The target was a bacterial beta-lactamase, or possibly one domain of it. The site comprised an exposed β-strand edge, the helices beside it and their adjoining loops.

Target sequence: MITHGGGAPGYVSGTVLIPGRNAGFSYFTNAEESFLTRALRSGITDIVMGKTGFDWVADGVRLQREGDAASITAAAEIDAKQAAGAPPSLPLAAYAGTWRDPWYGDITIQARDLQLWLSFSRTPALQGPVEPYDGDTLRTRFPDRREEDVFITFTLENGRPVSATMKAVSPDADFSYDYHDLRLTKV

Starting 63-residue minibinder: SPKKVDVVAYYGDDNTAIVVLDLDILGKKYNIIIPFLFPDKKDRDLVLDLGGYIIRIRIKNRS

Predicted complex (target, then binder):
Amino acid sequence: MITHGGGAPGYVSGTVLIPGRNAGFSYFTNAEESFLTRALRSGITDIVMGKTGFDWVADGVRLQREGDAASITAAAEIDAKQAAGAPPSLPLAAYAGTWRDPWYGDITIQARDLQLWLSFSRTPALQGPVEPYDGDTLRTRFPDRREEDVFITFTLENGRPVSATMKAVSPDADFSYDYHDLRLTKV
Amino acid sequence: SPKKVDVVAYYGDDNTAIVVLDLDILGKKYNIIIPFLFPDKKDRDLVLDLGGYIIRIRIKNRS
């Protein structure tokens, strides 16, 4: 944590840089009392650092945040299941190819060194890495975190992937999107 | 019971957001201006306990 203090008549200021979080803040205030400025600096630093020191929550504020907490819990459960998952039955490159749905178009999975990369032909901005989840189910890690990650479950024939289906990773994802309707076959 | 303040701020082009607080602490009126800098523009919902206030600070993008 890097700090800097300053002042003008009737106002005081400070700057806090937190390099480990790539974050910072300043404050400008007519609060000249050092105990107030210290409490302000320390309190804001704590919340930027993500410390959970205390939760002075009125019922209304806590209820507004319960949806976010459920999403965090669900994500942690998915991560735990992935960590305990079986390895893929094939080398990752075997899942690569062009995968076609007659209504929604093509999905291209490319082998890039030790990683798979998925892209959609009709939504080119939606692309990203694919990694093992459990057996012949893989999952995406789209860099744009506004995009819902997907599970891709492959069906094998004679030891080769021939078809796939998709499902949103998040259980609370909006199902108005077409993921669960996709029926992909290898081109 | 604690006093409650709910503040909404919006990110600018440079991952900064400016929060302005006007608080009455022990009969004195304080103005506090807090420019934040974050590594990204994710929505943030921060809770600060200060001077008998519970201050909810929401930082988000303009739609």

The binder's third strand paired with the target strand spanning Asn22 to Thr29, while its fourth strand lay against the helix carrying target Ala39 to Val48. All structures and binding changes described here were predicted by a computational model, not observed experimentally. Each variant was built from, and compared with, the best design up to that point, called the working design.

## Variant 1: P35G

P35G left predicted binding essentially unchanged. In the third strand, binder Pro35 had formed a backbone hydrogen bond with target Ser26 and rested against Ser26 and Phe28. Glycine kept the bond but gave up the packing, suggesting that the ring was dispensable. The starting design was retained.

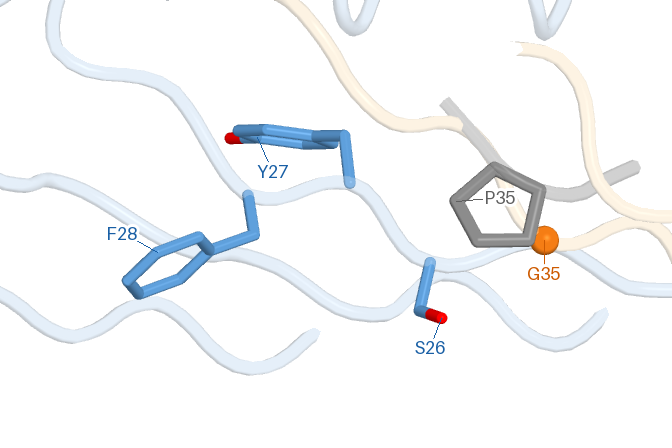
P35G near target Ser26, Tyr27 and Phe28, with the old side chain gray, the new one orange and target residues blue. Only one of the repeated predictions is pictured each time, with dashes for its possible hydrogen bonds; the text follows the consensus of the predictions, so the two can differ.

## Variant 2: P39F

P39F ranked better and became the working design. In the loop after the third strand, proline had only leaned on target Asn22, whereas phenylalanine added a backbone hydrogen bond to it. Binder Leu37 and Phe38 also settled against target Gly24 and Ala23. Proline has no backbone NH, so replacing it may have let the strand pairing extend.

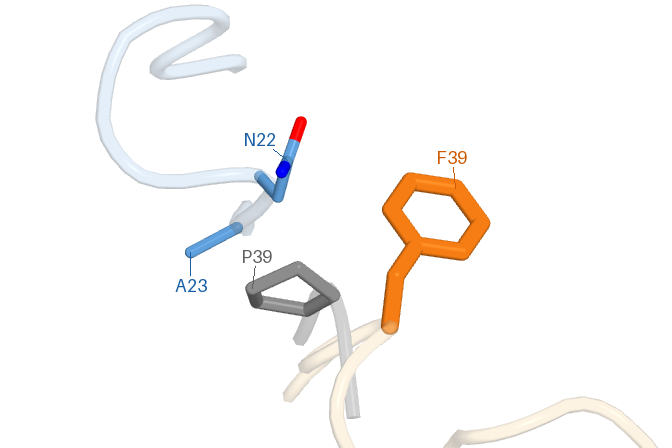
P39F beside target Asn22 and Ala23.

## Variant 3: F36S

F36S was predicted to diminish binding greatly and was discarded. Binder Phe36 had reached from the third strand to target Phe25 and Ile44, but serine only grazed target residues 24 to 26. The new backbone bond to target Asn22 also disappeared. A small polar side chain probably left the hydrophobic space between strand and helix unfilled.

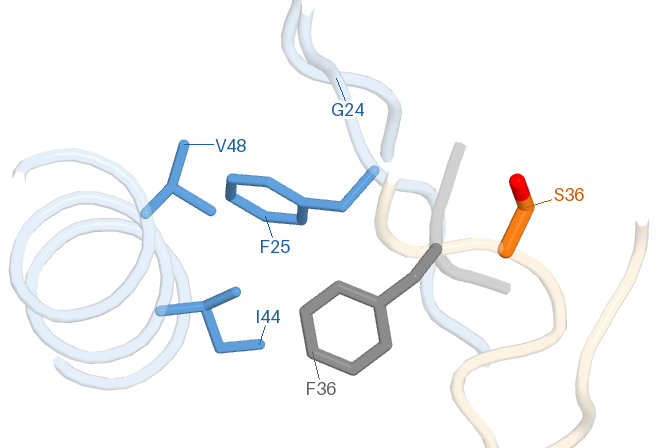
F36S with target Gly24, Phe25, Ile44 and Val48.

## Variant 4: L46H

L46H was inferior by the score and was not kept. Like the leucine at this fourth-strand position, histidine touched target Ile47, but binder Leu48 lost contact with target Ile44. The more polar, flat ring may have been a poorer partner for the aliphatic helix surface.

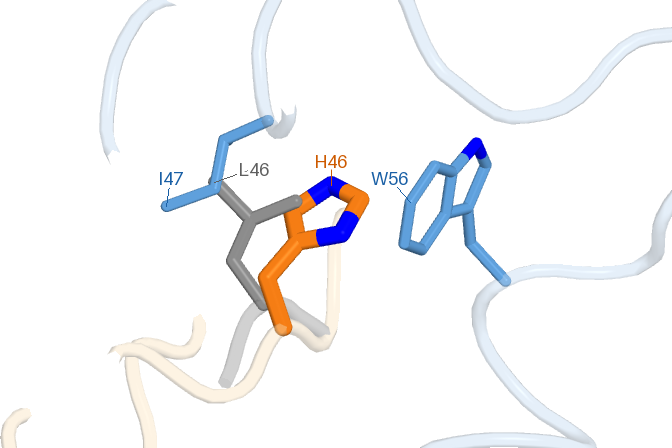
L46H near target Ile47 and Trp56.

## Variant 5: L50P

With L50P, the binder was far less likely to bind, by the model, and the substitution was dropped. Binder Leu50 had nestled against target Ala39, Leu40 and Val57; the variant could not be placed reliably. Proline probably both reduced this hydrophobic contact and distorted the fourth strand.

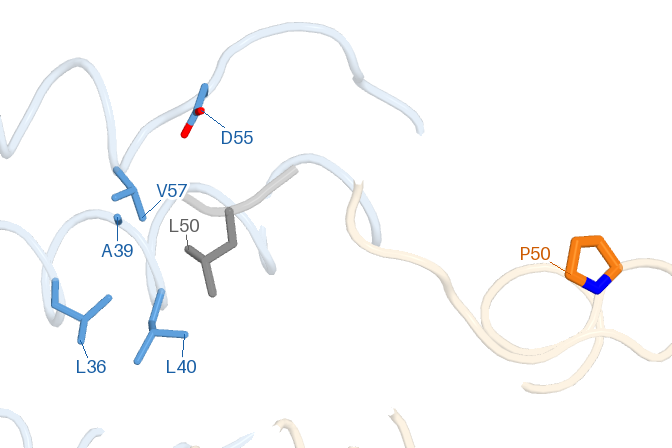
L50P, overlaid on the earlier pose, with target Leu36, Ala39, Leu40, Asp55 and Val57.

## Variant 6: I34R

I34R ranked far worse and was rejected. Binder Ile34, in the third strand, had contacted target Ile44. The model found no convincing arrangement with arginine, presumably because a long, charged side chain was costly to bury against this nonpolar surface.

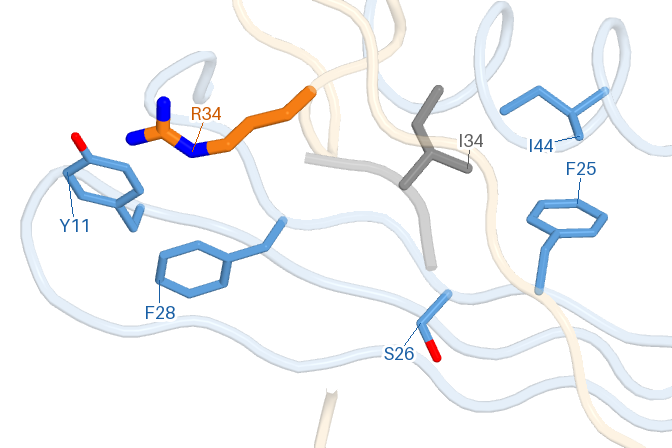
I34R, overlaid on the earlier pose, with target Tyr11, Phe25, Ser26, Phe28 and Ile44.

## Variant 7: L50N

The L50N variant was predicted to bind more weakly, so leucine stayed. Asparagine touched target Asp55 instead of Ala39, Leu40 and Val57, and binder Leu48 came away from target Gly43 and Ile44. A new hydrogen bond from binder Asn31 to target Tyr11 did not make up the difference. Together with L50P, this suggested that position 50 needed a substantial hydrophobic side chain.

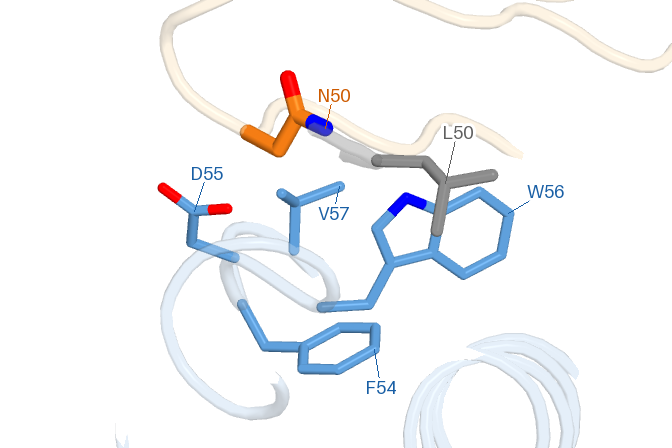
L50N near target Phe54, Asp55, Trp56 and Val57.

## Variant 8: K29R+L46I

K29R+L46I ranked worse, and neither substitution was kept. At the start of the third strand, Lys29 had hardly reached target Asn30, whereas arginine made a hydrogen bond to it involving the backbone. Binder Ile46 met target Ile47 as leucine had. These contacts did not explain the decline, which could not be assigned to either change.

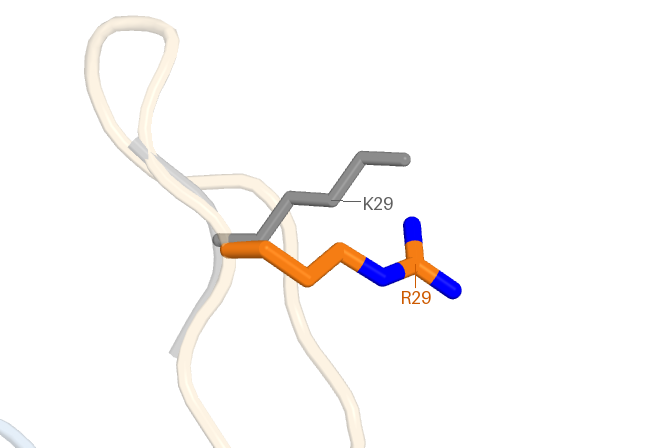
K29R, with no target residue close enough to be drawn.

## Variant 9: L48R

Predicted binding fell sharply with L48R, which was set aside. Binder Leu48, in the fourth strand, had covered target Gly43, Ile44 and Ile47, and no dependable binding geometry emerged with arginine. That stretch of helix offered no side chain to pair with a buried charge, a likely reason for the loss.

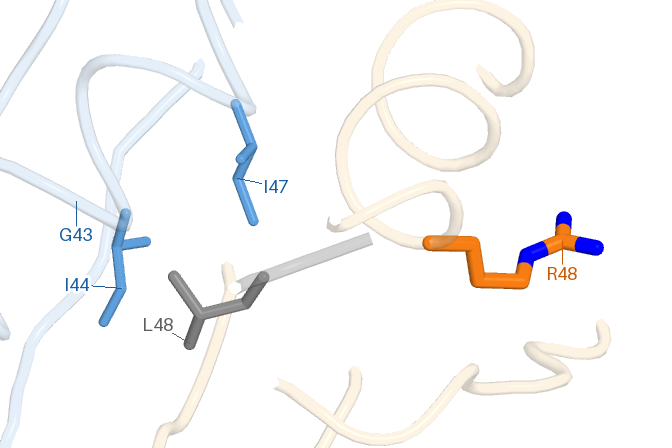
L48R, overlaid on the earlier pose, with target Gly43, Ile44 and Ile47.

## Variant 10: I33F+F39V

I33F+F39V ranked about level with the working design, which was retained. In the third strand, binder Phe33 preserved the backbone bond to target Phe28 and added packing against it. Binder Val39 kept both the backbone bond and the packing with target Asn22. Position 39 thus made these contacts without an aromatic ring, although opposing effects of the two substitutions could have cancelled.

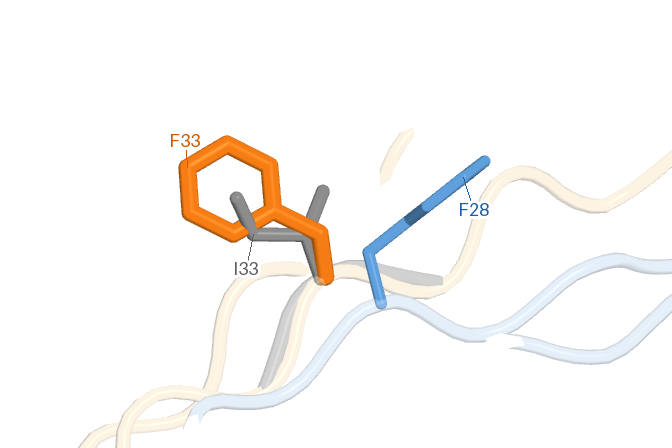
I33F beside target Phe28.

## Variant 11: F36R

F36R was markedly inferior by the score and was not adopted. With arginine replacing the ring that had contacted target Phe25 and Ile44, the binder's placement became uncertain. Since both a small polar residue and a large charged one fared badly, size alone seemed insufficient, and hydrophobic character probably mattered.

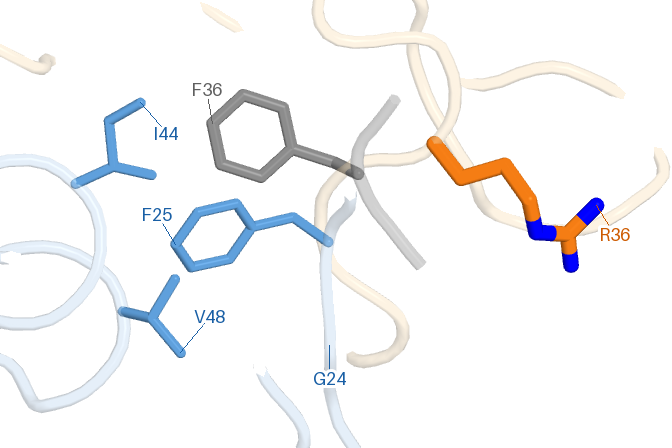
F36R with target Gly24, Phe25, Ile44 and Val48.

## Variant 12: L26H

L26H made no appreciable difference to predicted binding, and the working design stood. Leu26, in a binder loop, had touched target Phe35, while histidine made no persistent contact. This peripheral interaction apparently contributed little.

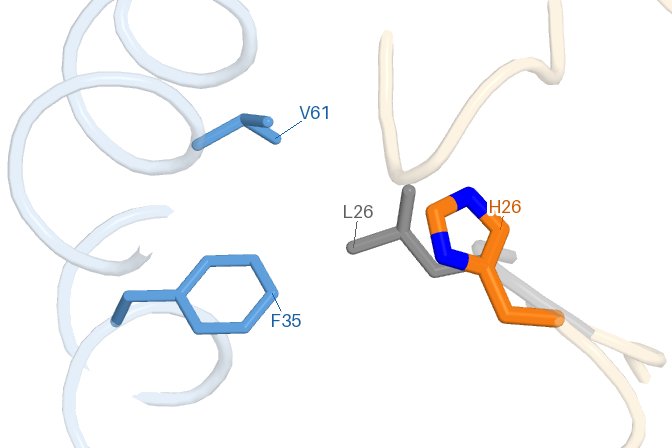
L26H near target Phe35 and Val61.

## Variant 13: F38S

F38S was predicted to diminish binding and was not carried forward. At the end of the third strand, binder Phe38 had lain against target Ala23 and Val48; serine merely brushed target Asn22 and Ala23. Binder Phe36 and Leu37 also lost their packing with target Ile44 and Gly24, respectively. The ring may therefore have helped seat this whole end of the strand.

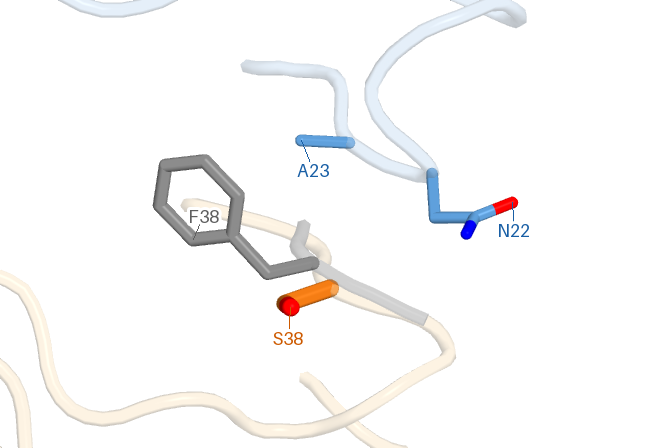
F38S beside target Asn22 and Ala23.

## Variant 14: L48M

L48M was superior by the score and became the working design. Methionine covered the same target residues as leucine (Gly43, Ile44 and Ile47), and neighboring binder Asp49 gained a contact with target Asp55. Flexible and unbranched, but uncharged unlike arginine, methionine may have fitted the shallow surface over Gly43 more closely.

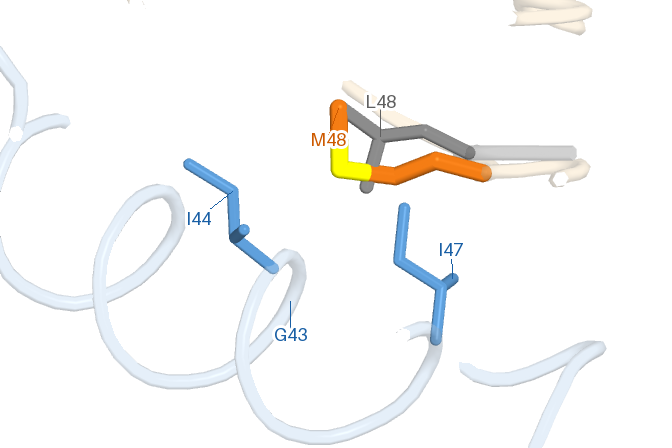
L48M with target Gly43, Ile44 and Ile47.

## Variant 15: F39Q+M48L

F39Q+M48L was less likely to bind, by the model, so the working design kept Phe39 and Met48. Binder Gln39 maintained both interactions with target Asn22, and Leu48 met the same three helix residues as methionine. However, binder Asp49 lost its packing with target Asp55, and binder Gly51 lost a hydrogen bond to the same residue. Reversing the previous gain could have accounted for the decline, leaving the effect of glutamine unresolved.

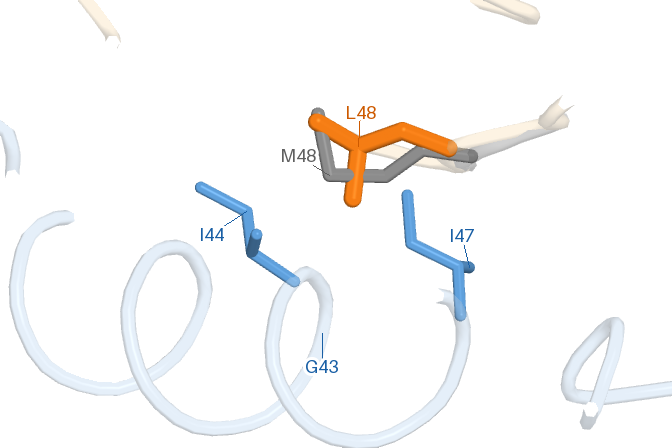
M48L with target Gly43, Ile44 and Ile47.

## Variant 16: P35L+L50F

The P35L+L50F variant was predicted to bind more tightly, and both substitutions were adopted. Binder Leu35 kept the backbone bond to target Ser26 without proline's packing on Ser26 and Phe28. Binder Phe50 occupied leucine's place against target Ala39, Leu40 and Val57. The larger ring may have filled that hydrophobic patch better, or leucine may have suited the strand better than proline; neither substitution was tested alone.

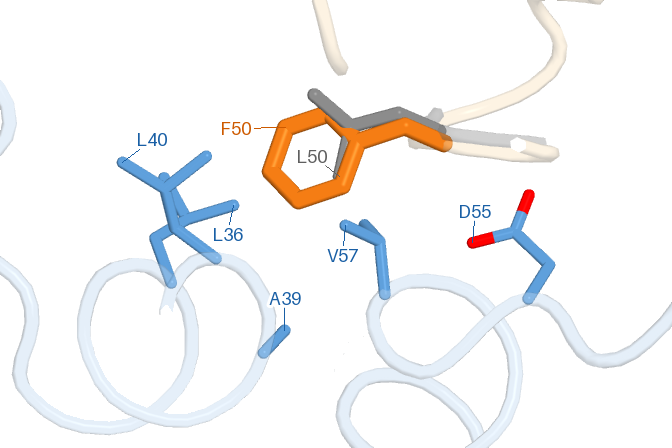
L50F with target Leu36, Ala39, Leu40, Asp55 and Val57.

## Final design

The best design carried P35L+P39F+L48M+L50F. It ranked far better than the starting design, and its interface was modelled with confidence.

Final sequence: SPKKVDVVAYYGDDNTAIVVLDLDILGKKYNIIILFLFFDKKDRDLVMDFGGYIIRIRIKNRS

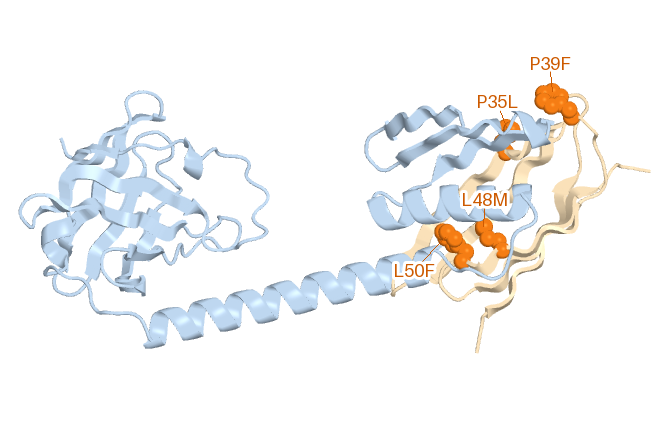
The final complex, with the target pale blue, the binder pale orange and side chains differing from the start as orange spheres.

The predictions favored a binder that paired its backbone along the target strand, with binder residues 31, 33, 35, 37 and 39 bonded to target Asn30, Phe28, Ser26, Gly24 and Asn22, respectively. At position 39, phenylalanine, valine and glutamine all made the bond that proline lacked. Binder Lys28 and Tyr30 supplied a salt bridge and a hydrogen bond to target Glu33, though neither was varied.

Against the helix, the model preferred hydrophobic binder side chains: isoleucine at 34 and phenylalanine at 36 and 38 toward target Ile44 and Val48, leucine at 46 on Ile47, methionine at 48 over Gly43, and leucine or phenylalanine at 50 toward Ala39, Leu40 and Val57. Binder positions 26 and 35 appeared more tolerant. The predictions argued most strongly against arginine at 34, 36 or 48, serine at 36 and proline at 50, and also disfavored serine at 38, histidine at 46 and asparagine at 50.